# Fitting a minibinder to DNA polymerase III subunit chi

The surface this binder covered on chi, a subunit of bacterial DNA polymerase III, was made mostly of loops and stretches of helix, mixing aromatic side chains, leucines and prolines with charged and polar groups. The binder was a helical protein of 91 residues. All structures and outcomes here came from computer prediction, without experimental testing.

Target sequence: MAEIQFFHLTEGPVVATLPVLLGRSLDRGWQVVVRGTDVGRLAALDLDLWRRDDGFLPHGLAGGPHDALQPVLLTAANDLPPCDCLICIDMATATASECAATARTVLIFDGNDMQALDHARAQWKALTGQGIPASYFAQEDGRWVKKAEKI

Starting binder: MSEEEFTEEELKAILRLKEIYFPLIDDLVESVRKEFGGKVTLEEVEEVIKELAKEGGEKAELLRELLEILAENPKSFRKLLEHVLAVVKRQ

Here is the predicted structure of the unmutated complex.
Amino acid sequence: MAEIQFFHLTEGPVVATLPVLLGRSLDRGWQVVVRGTDVGRLAALDLDLWRRDDGFLPHGLAGGPHDALQPVLLTAANDLPPCDCLICIDMATATASECAATARTVLIFDGNDMQALDHARAQWKALTGQGIPASYFAQEDGRWVKKAEKI
Amino acid sequence: MSEEEFTEEELKAILRLKEIYFPLIDDLVESVRKEFGGKVTLEEVEEVIKELAKEGGEKAELLRELLEILAENPKSFRKLLEHVLAVVKRQ
Repeated sequence: MAEIQFFHLTEGPVVATLPVLLGRSLDRGWQVVVRGTDVGRLAALDLDLWRRDDGFLPHGLAGGPHDALQPVLLTAANDLPPCDCLICIDMATATASECAATARTVLIFDGNDMQALDHARAQWKALTGQGIPASYFAQEDGRWVKKAEKI
Repeated sequence: MSEEEFTEEELKAILRLKEIYFPLIDDLVESVRKEFGGKVTLEEVEEVIKELAKEGGEKAELLRELLEILAENPKSFRKLLEHVLAVVKRQ
């Protein structure tokens, strides 16, 4: 069912949260796209994800010859390969069509960045205005707590 | 922007892992498909990979290196198996 989940980060960086979400998605056998807005920051994230001690997390930076075999692709492109889960970081946008085409869409935003907050609010308004169900989660004591939803 | 610096040794290790992983994954998937087709269990994937690691030649040496790298975290090998299984089942 189409929906978007908004994750309001306040207790750490995206790079600490993202491996957990990716691991859970891979445990489901899902193909995941992580959409960002800057190729350089995605390249840094790519290296950081390979460095992590969380176990093996196979992934690729989109545009290489092995993309079709990777369960996770990092991209800044507008056109996405088919995926079960779309994760938007770094103020990337998701369209209503993209939300409808995935099992799960996630938008992760830095709660300490006013531009990221404004972007997340604009995305919430735009997508719910187009009929996409949305849920909002905040961090409380190291846990994700649902604070709002619109059906 | 948050850019964590990599030590020279960390970067070398990351680049080596990527250099080994990307060409090997295609060969692993192909070998499992040849042996068992699309109906394969996680245990059968493991069997194929371990048998390939016992062979001679450059690819087997690279596979043994990959498995040694992954051995530091017990979850890593299982995640490799699950990934190969998932790709095999898509065909």

Each variant introduced binder mutations into the incumbent, the best design so far, which at first was the starting binder.

1. Leu11Gln and Ile14Glu changed helix 1, where both original residues lay against the target's Leu47, and the isoleucine also met its Trp50 and Arg51. Predicted affinity was much lower. Gln11 had no stable partner, and Glu14 kept only the arginine. Polar side chains were probably poor covers for the target's leucine and indole ring.

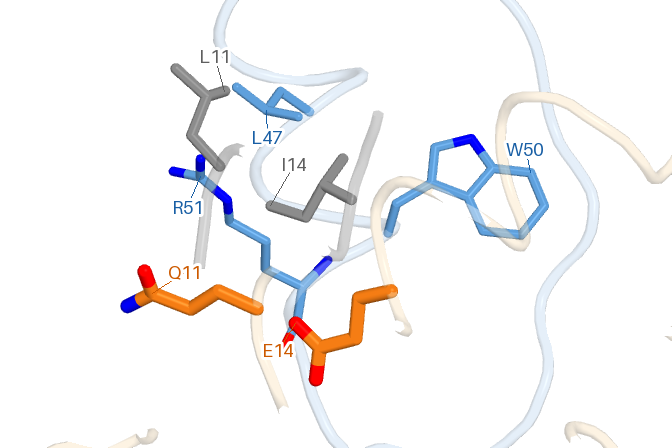
Ile14Glu and Leu11Gln beside target Leu47, Trp50 and Arg51, with old side chains in gray, new ones in orange and target residues in blue. In every panel, a dashed line is a polar contact in that particular model; the discussion ignores those that don't recur across predictions.

2. Tyr21Ala in helix 1 came with Leu80Phe, His83Phe and Arg90Glu in helix 4. The tyrosine had touched target Trp50, Phe56 and Pro58 and hydrogen-bonded to Gln70. The leucine had met target Phe56, the histidine Pro58 and Leu69 through Pro71, and the arginine Gln31. This variant underperformed badly in silico and could not be placed reliably on chi. Losing the well-connected tyrosine ring was one plausible cause.

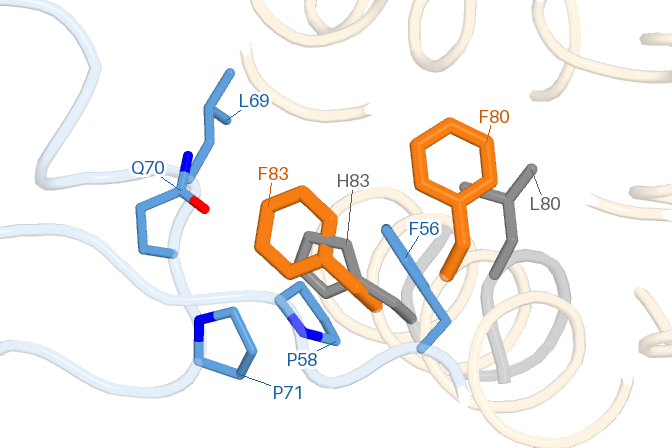
His83Phe and Leu80Phe, overlaid on the incumbent's pose, near target Phe56, Pro58 and Pro71.

3. Tyr21Phe removed the hydroxyl from the ring that bonded to target Gln70, while Pro23Lys replaced a helix 1 residue that grazed target His66. The pair was expected to hurt greatly, and no dependable binding geometry emerged. The hydroxyl may have helped position the ring, although its loss could not be separated from the proline change.

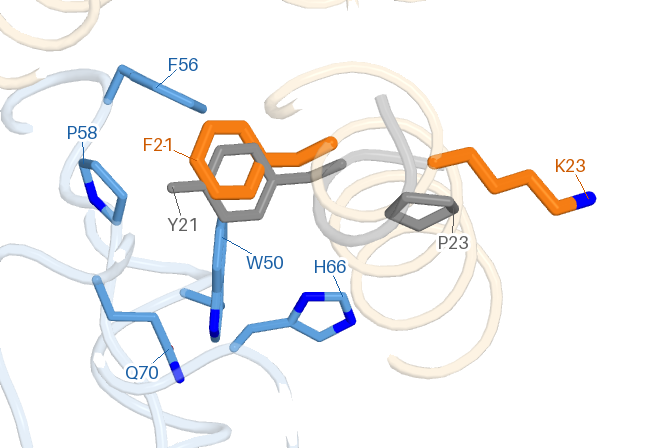
Tyr21Phe and Pro23Lys with target Trp50, Phe56, His66 and Gln70.

4. Phe6Leu, Asp26His, Leu70Met and Arg90Tyr were spread across the binder. Phe6, in the opening loop, had rested on target Leu47, Asp48 and Arg51; the others had met target Leu69, Phe56 and Gln31, respectively. Predicted affinity fell. The binder sat differently, with Tyr90 against target Leu26, Pro58 and Pro71 and His26 still on target Leu69. Leu6 made only glancing contact and Met70 none that lasted, so the tyrosine's new packing apparently did not repay the losses.

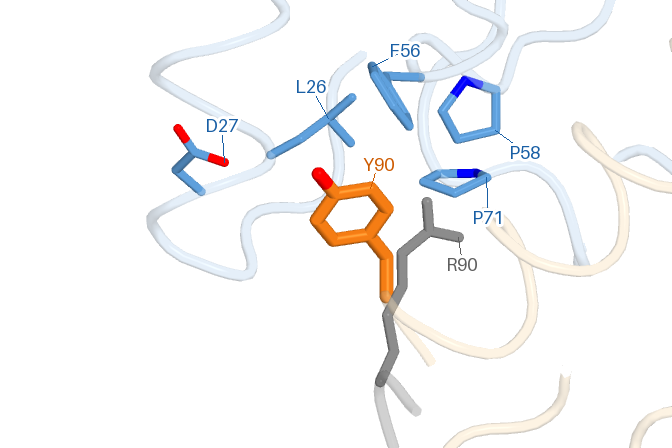
Arg90Tyr near target Leu26, Pro58 and Pro71, with the incumbent overlaid on the variant's pose.

5. Phe6Trp and Asp26Leu revisited the positions facing target Leu47 and Leu69, joined by Phe22Arg and Val87Ile. Binder Phe22 had contacted target Trp50, His66 and Gln70, while Val87 in helix 4 had brushed target Leu69. In silico, the combination underperformed by a wide margin. Its placement was too uncertain to reveal a cause, though putting a charge where a phenyl ring had packed may have been costly.

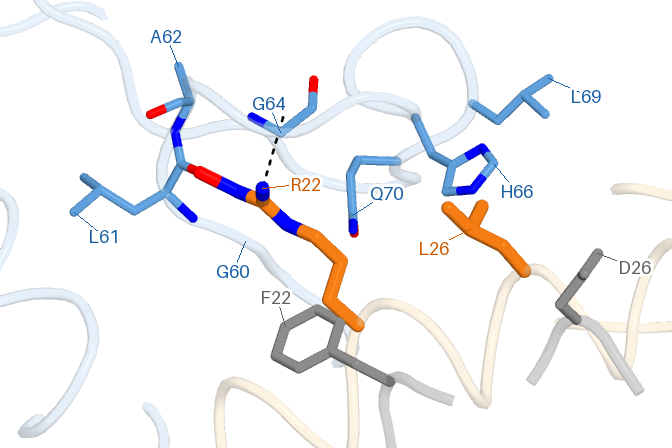
Phe22Arg and Asp26Leu with target His66, Leu69 and Gln70.

6. Tyr21Thr, Phe22Leu, Leu80Met and His83Ile altered residues that together covered target Trp50, Phe56, Pro58 and Gln70. The histidine had also hydrogen-bonded to the backbone of target Leu69. Predicted affinity dropped sharply. In a shifted pose, Thr21 retained target Trp50 and Phe56, Leu22 kept only target Gln70, and Met80 stayed on target Phe56. Ile83 met target Phe56 and Pro58 without the hydrogen bond. The replacements probably could not span this surface as the rings had.

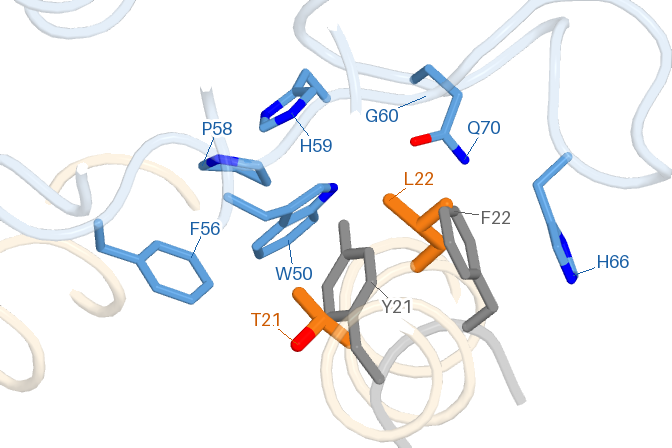
Phe22Leu and Tyr21Thr with target Trp50, Phe56, Pro58 and Gln70.

7. The loop mutations Glu4Gln, Glu5Trp and Asn73Tyr accompanied His83Met. Glu4 had grazed target Arg51, to which binder Glu5 made a backbone hydrogen bond. Asn73 had skimmed target Asp54 and Gly55, and His83 had bonded to target Leu69. The set was expected to hurt. Tyr73 gained packing against target Asp53 and Gly55, and Met83 kept target Pro58 and Pro71, but both hydrogen bonds disappeared. Packing alone may have been an inadequate substitute.

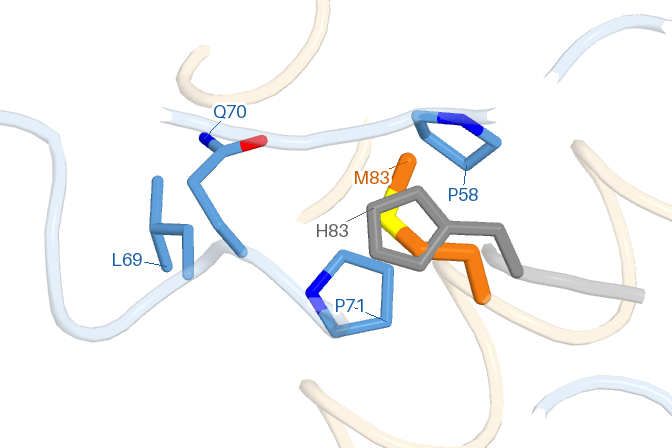
His83Met with target Pro58, Leu69, Gln70 and Pro71.

8. Glu4Lys and Glu10Lys reversed charges near target Arg51, which the first glutamate had brushed and the second had held in a salt bridge. The result was a far lower predicted affinity. Lys10 paired with target Asp53 instead, the binder shifted, and its Tyr21 lost target Trp50. Positive charge beside the arginine plausibly displaced the binder, despite the new salt bridge.

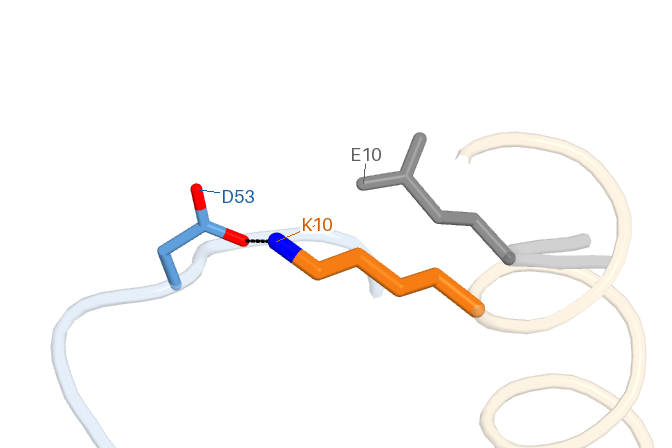
Glu10Lys and target Asp53, with the incumbent overlaid on the variant's pose.

9. Met1Val and Lys75Leu changed residues without lasting target contacts, while Leu17Lys and Lys18Leu swapped neighbors in helix 1. Both neighbors had leaned on target Trp50, and Lys18 had formed a salt bridge with target Asp46. The variant underperformed heavily in silico, with no trustworthy pose. The swap likely removed a useful charge pair and put a charge where a hydrophobic group had fitted.

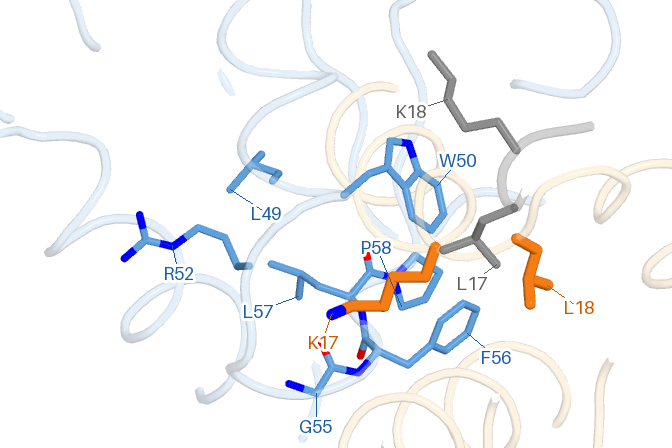
Leu17Lys and Lys18Leu, overlaid on the incumbent's pose, near target Trp50, Arg52 and Phe56.

10. Phe6Tyr added a hydroxyl to the ring on target Leu47, Asp48 and Arg51. Lys79Gly removed a helix 4 side chain that paired with target Asp27 and touched Phe56. Together they were expected to hurt substantially. Tyr6 made new hydrogen bonds to target Leu47 and Asp48, but Gly79 lost steady contact and binder Tyr21 let go of target Gln70. Lost packing, or a helix loosened by glycine, may have outweighed the gains. The starting binder remained the incumbent.

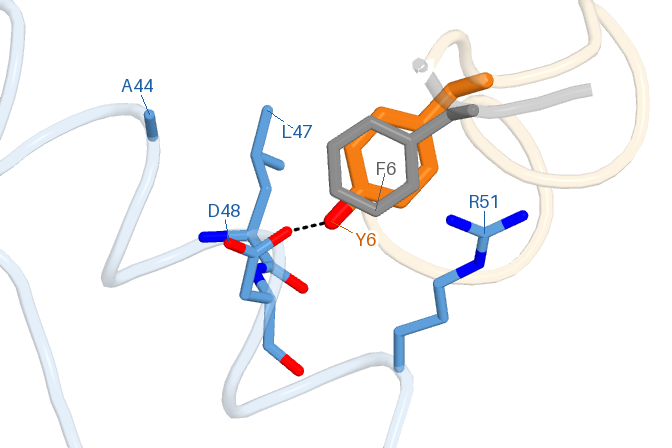
Phe6Tyr with target Ala44, Leu47, Asp48 and Arg51.

11. Glu4Ser, Pro23Ala and Asn73Asp replaced residues that lightly touched the target at Arg51, at His66, and at Asp54 and Gly55, respectively. Asp26Glu lengthened a side chain resting on target Leu69. Predicted affinity was higher, and this variant became the incumbent. Ser4 hydrogen-bonded to target Asp48, and Glu26 reached target His66 as well as Leu69. Ala23 and Asp73 made little or no contact, while binder Phe22 traded target His66 for Pro65. The new peripheral contacts may have helped, as may alanine's greater suitability for a helix, but no mutation was tested alone.

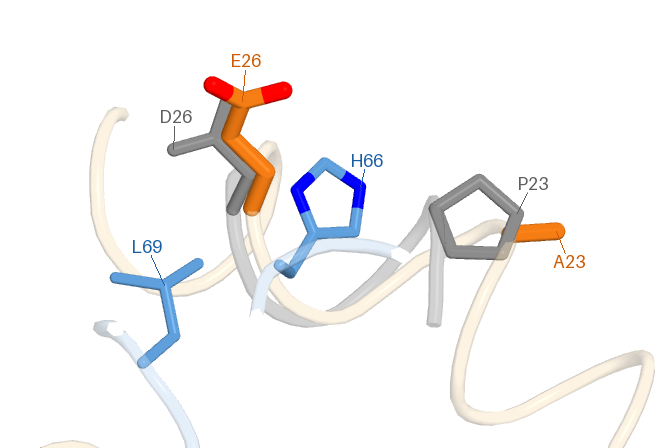
Asp26Glu and Pro23Ala with target His66 and Leu69.

12. Leu17Met and Ser76His came next. In the new incumbent, the leucine lay against target Trp50 and Arg52, and the serine, in helix 4, hydrogen-bonded to the backbone of target Phe56. This pair underperformed in silico. Met17 added contact with target Phe56, while His76 pressed against target Gly55 and Phe56 without the bond. A bulky ring may have fitted poorly so close to the target's backbone.

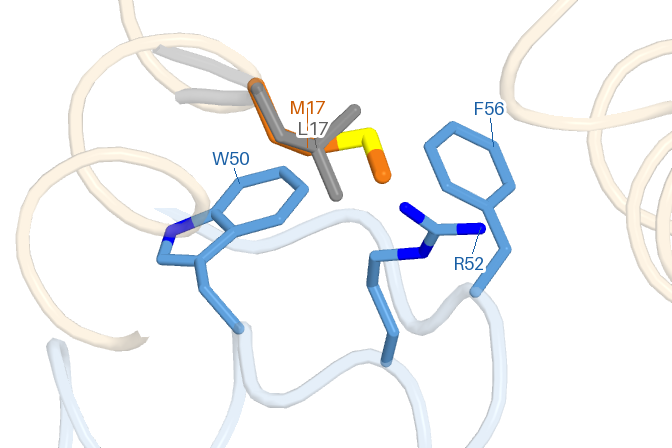
Leu17Met with target Trp50, Arg52 and Phe56.

13. Ile25Val shortened a helix 1 residue that skimmed target His66, Leu69 and Gln70, and Ser76Ile replaced the serine bonded to target Phe56. Predicted affinity was lower than the incumbent's. Val25 had no regular partner, and Ile76 packed against that phenylalanine. The binder shifted, its Tyr21 losing target Trp50 and the bond to Gln70. Crowding at binder position 76 was again a possible explanation.

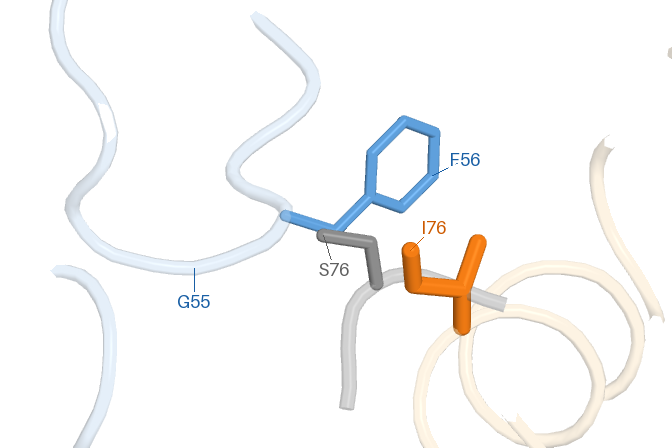
Ser76Ile with target Gly55 and Phe56.

14. Met1Ala and Leu15Tyr changed residues with only marginal contacts, while Tyr21Glu and Phe22Trp changed the rings that shared target Trp50 and Gln70. These mutations were expected to hurt severely. The pose moved, and Trp22 met target Pro65 and His66 but not Trp50. Glu21 kept most of the tyrosine's partners, including the hydrogen bond, yet a carboxylate was probably ill suited to such hydrophobic surroundings.

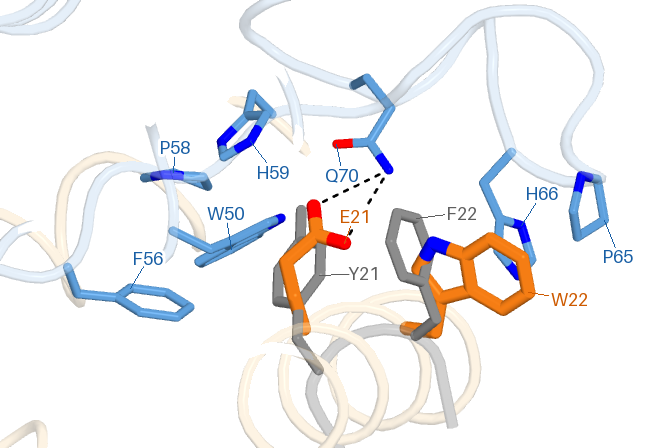
Tyr21Glu and Phe22Trp with target Trp50, Phe56, Pro65 and Gln70.

15. Lys18Arg, Tyr21Ala, Phe22Ser and Glu26Pro all fell in helix 1. The lysine had paired with target Asp46, the rings had covered target Trp50 and its surroundings, and the glutamate had met target His66 and Leu69. Predicted affinity fell steeply, and the model found no convincing placement. Removing both rings likely stripped away central packing, and proline may have distorted the helix.

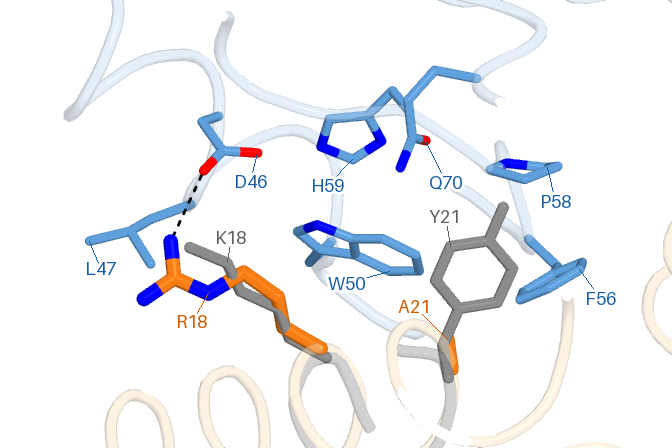
Tyr21Ala and Lys18Arg with target Asp46, Trp50, Phe56 and Gln70.

16. Ser76Gly and His83Gln changed helix 4. In the incumbent, the serine bonded to the backbone of target Phe56, and the histidine touched target Pro58 and Pro71 but no longer bonded to Leu69. The variant outperformed the incumbent in silico, and both mutations were kept. Gln83 retained the proline contacts and restored the bond to target Leu69's backbone. Gly76 only grazed target Phe56, whose backbone now bonded to binder Asp73, while binder Lys79 lost its salt bridge. Glycine may have made room as glutamine supplied a well-placed polar group, though their contributions were not separated.

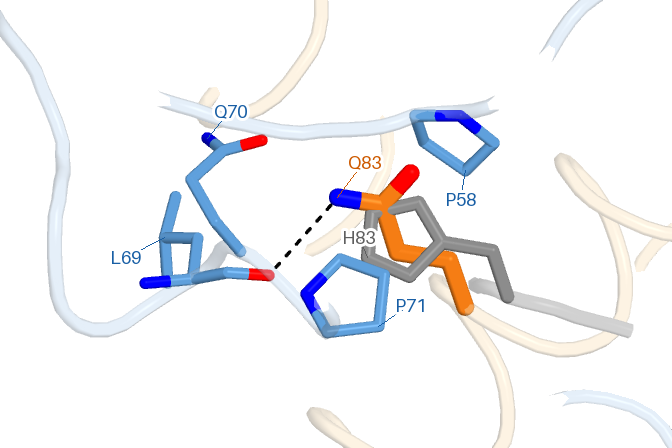
His83Gln with target Pro58, Leu69, Gln70 and Pro71.

The best design overall was variant 16, with a predicted affinity far above that of the starting binder. It carried Glu4Ser, Pro23Ala, Asp26Glu, Asn73Asp, Ser76Gly and His83Gln.

Final binder: MSESEFTEEELKAILRLKEIYFALIEDLVESVRKEFGGKVTLEEVEEVIKELAKEGGEKAELLRELLEILAEDPKGFRKLLEQVLAVVKRQ

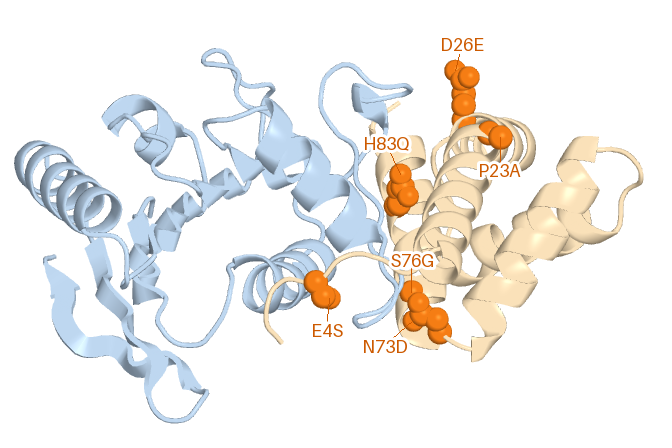
The final complex, with the target in pale blue, the binder in pale orange and side chains that differ from the start as orange spheres.

The predictions favored a binder that covered target Trp50, Phe56 and Pro58 with hydrophobic side chains. On the binder, that meant aliphatic Ile14, Leu17, Leu70 and Leu80 and aromatic Tyr21 and Phe22, with the tyrosine also bonding to target Gln70. Nearby, binder Phe6 covered target Leu47, and binder Glu10 and Lys18 offered opposite charges to target Arg51 and Asp46.

Around that center, the favored binder had a small residue at 76, a glutamate at 26 reaching target His66 and Leu69, and polar groups at 73 and 83 that bonded to the target's backbone. Because mutations always came in groups, these preferences remained inferences. The predictions argued against shrinking the binder's central rings, charging its hydrophobic positions, placing lysines beside target Arg51, adding bulk at binder position 76, or making binder position 83 purely hydrophobic.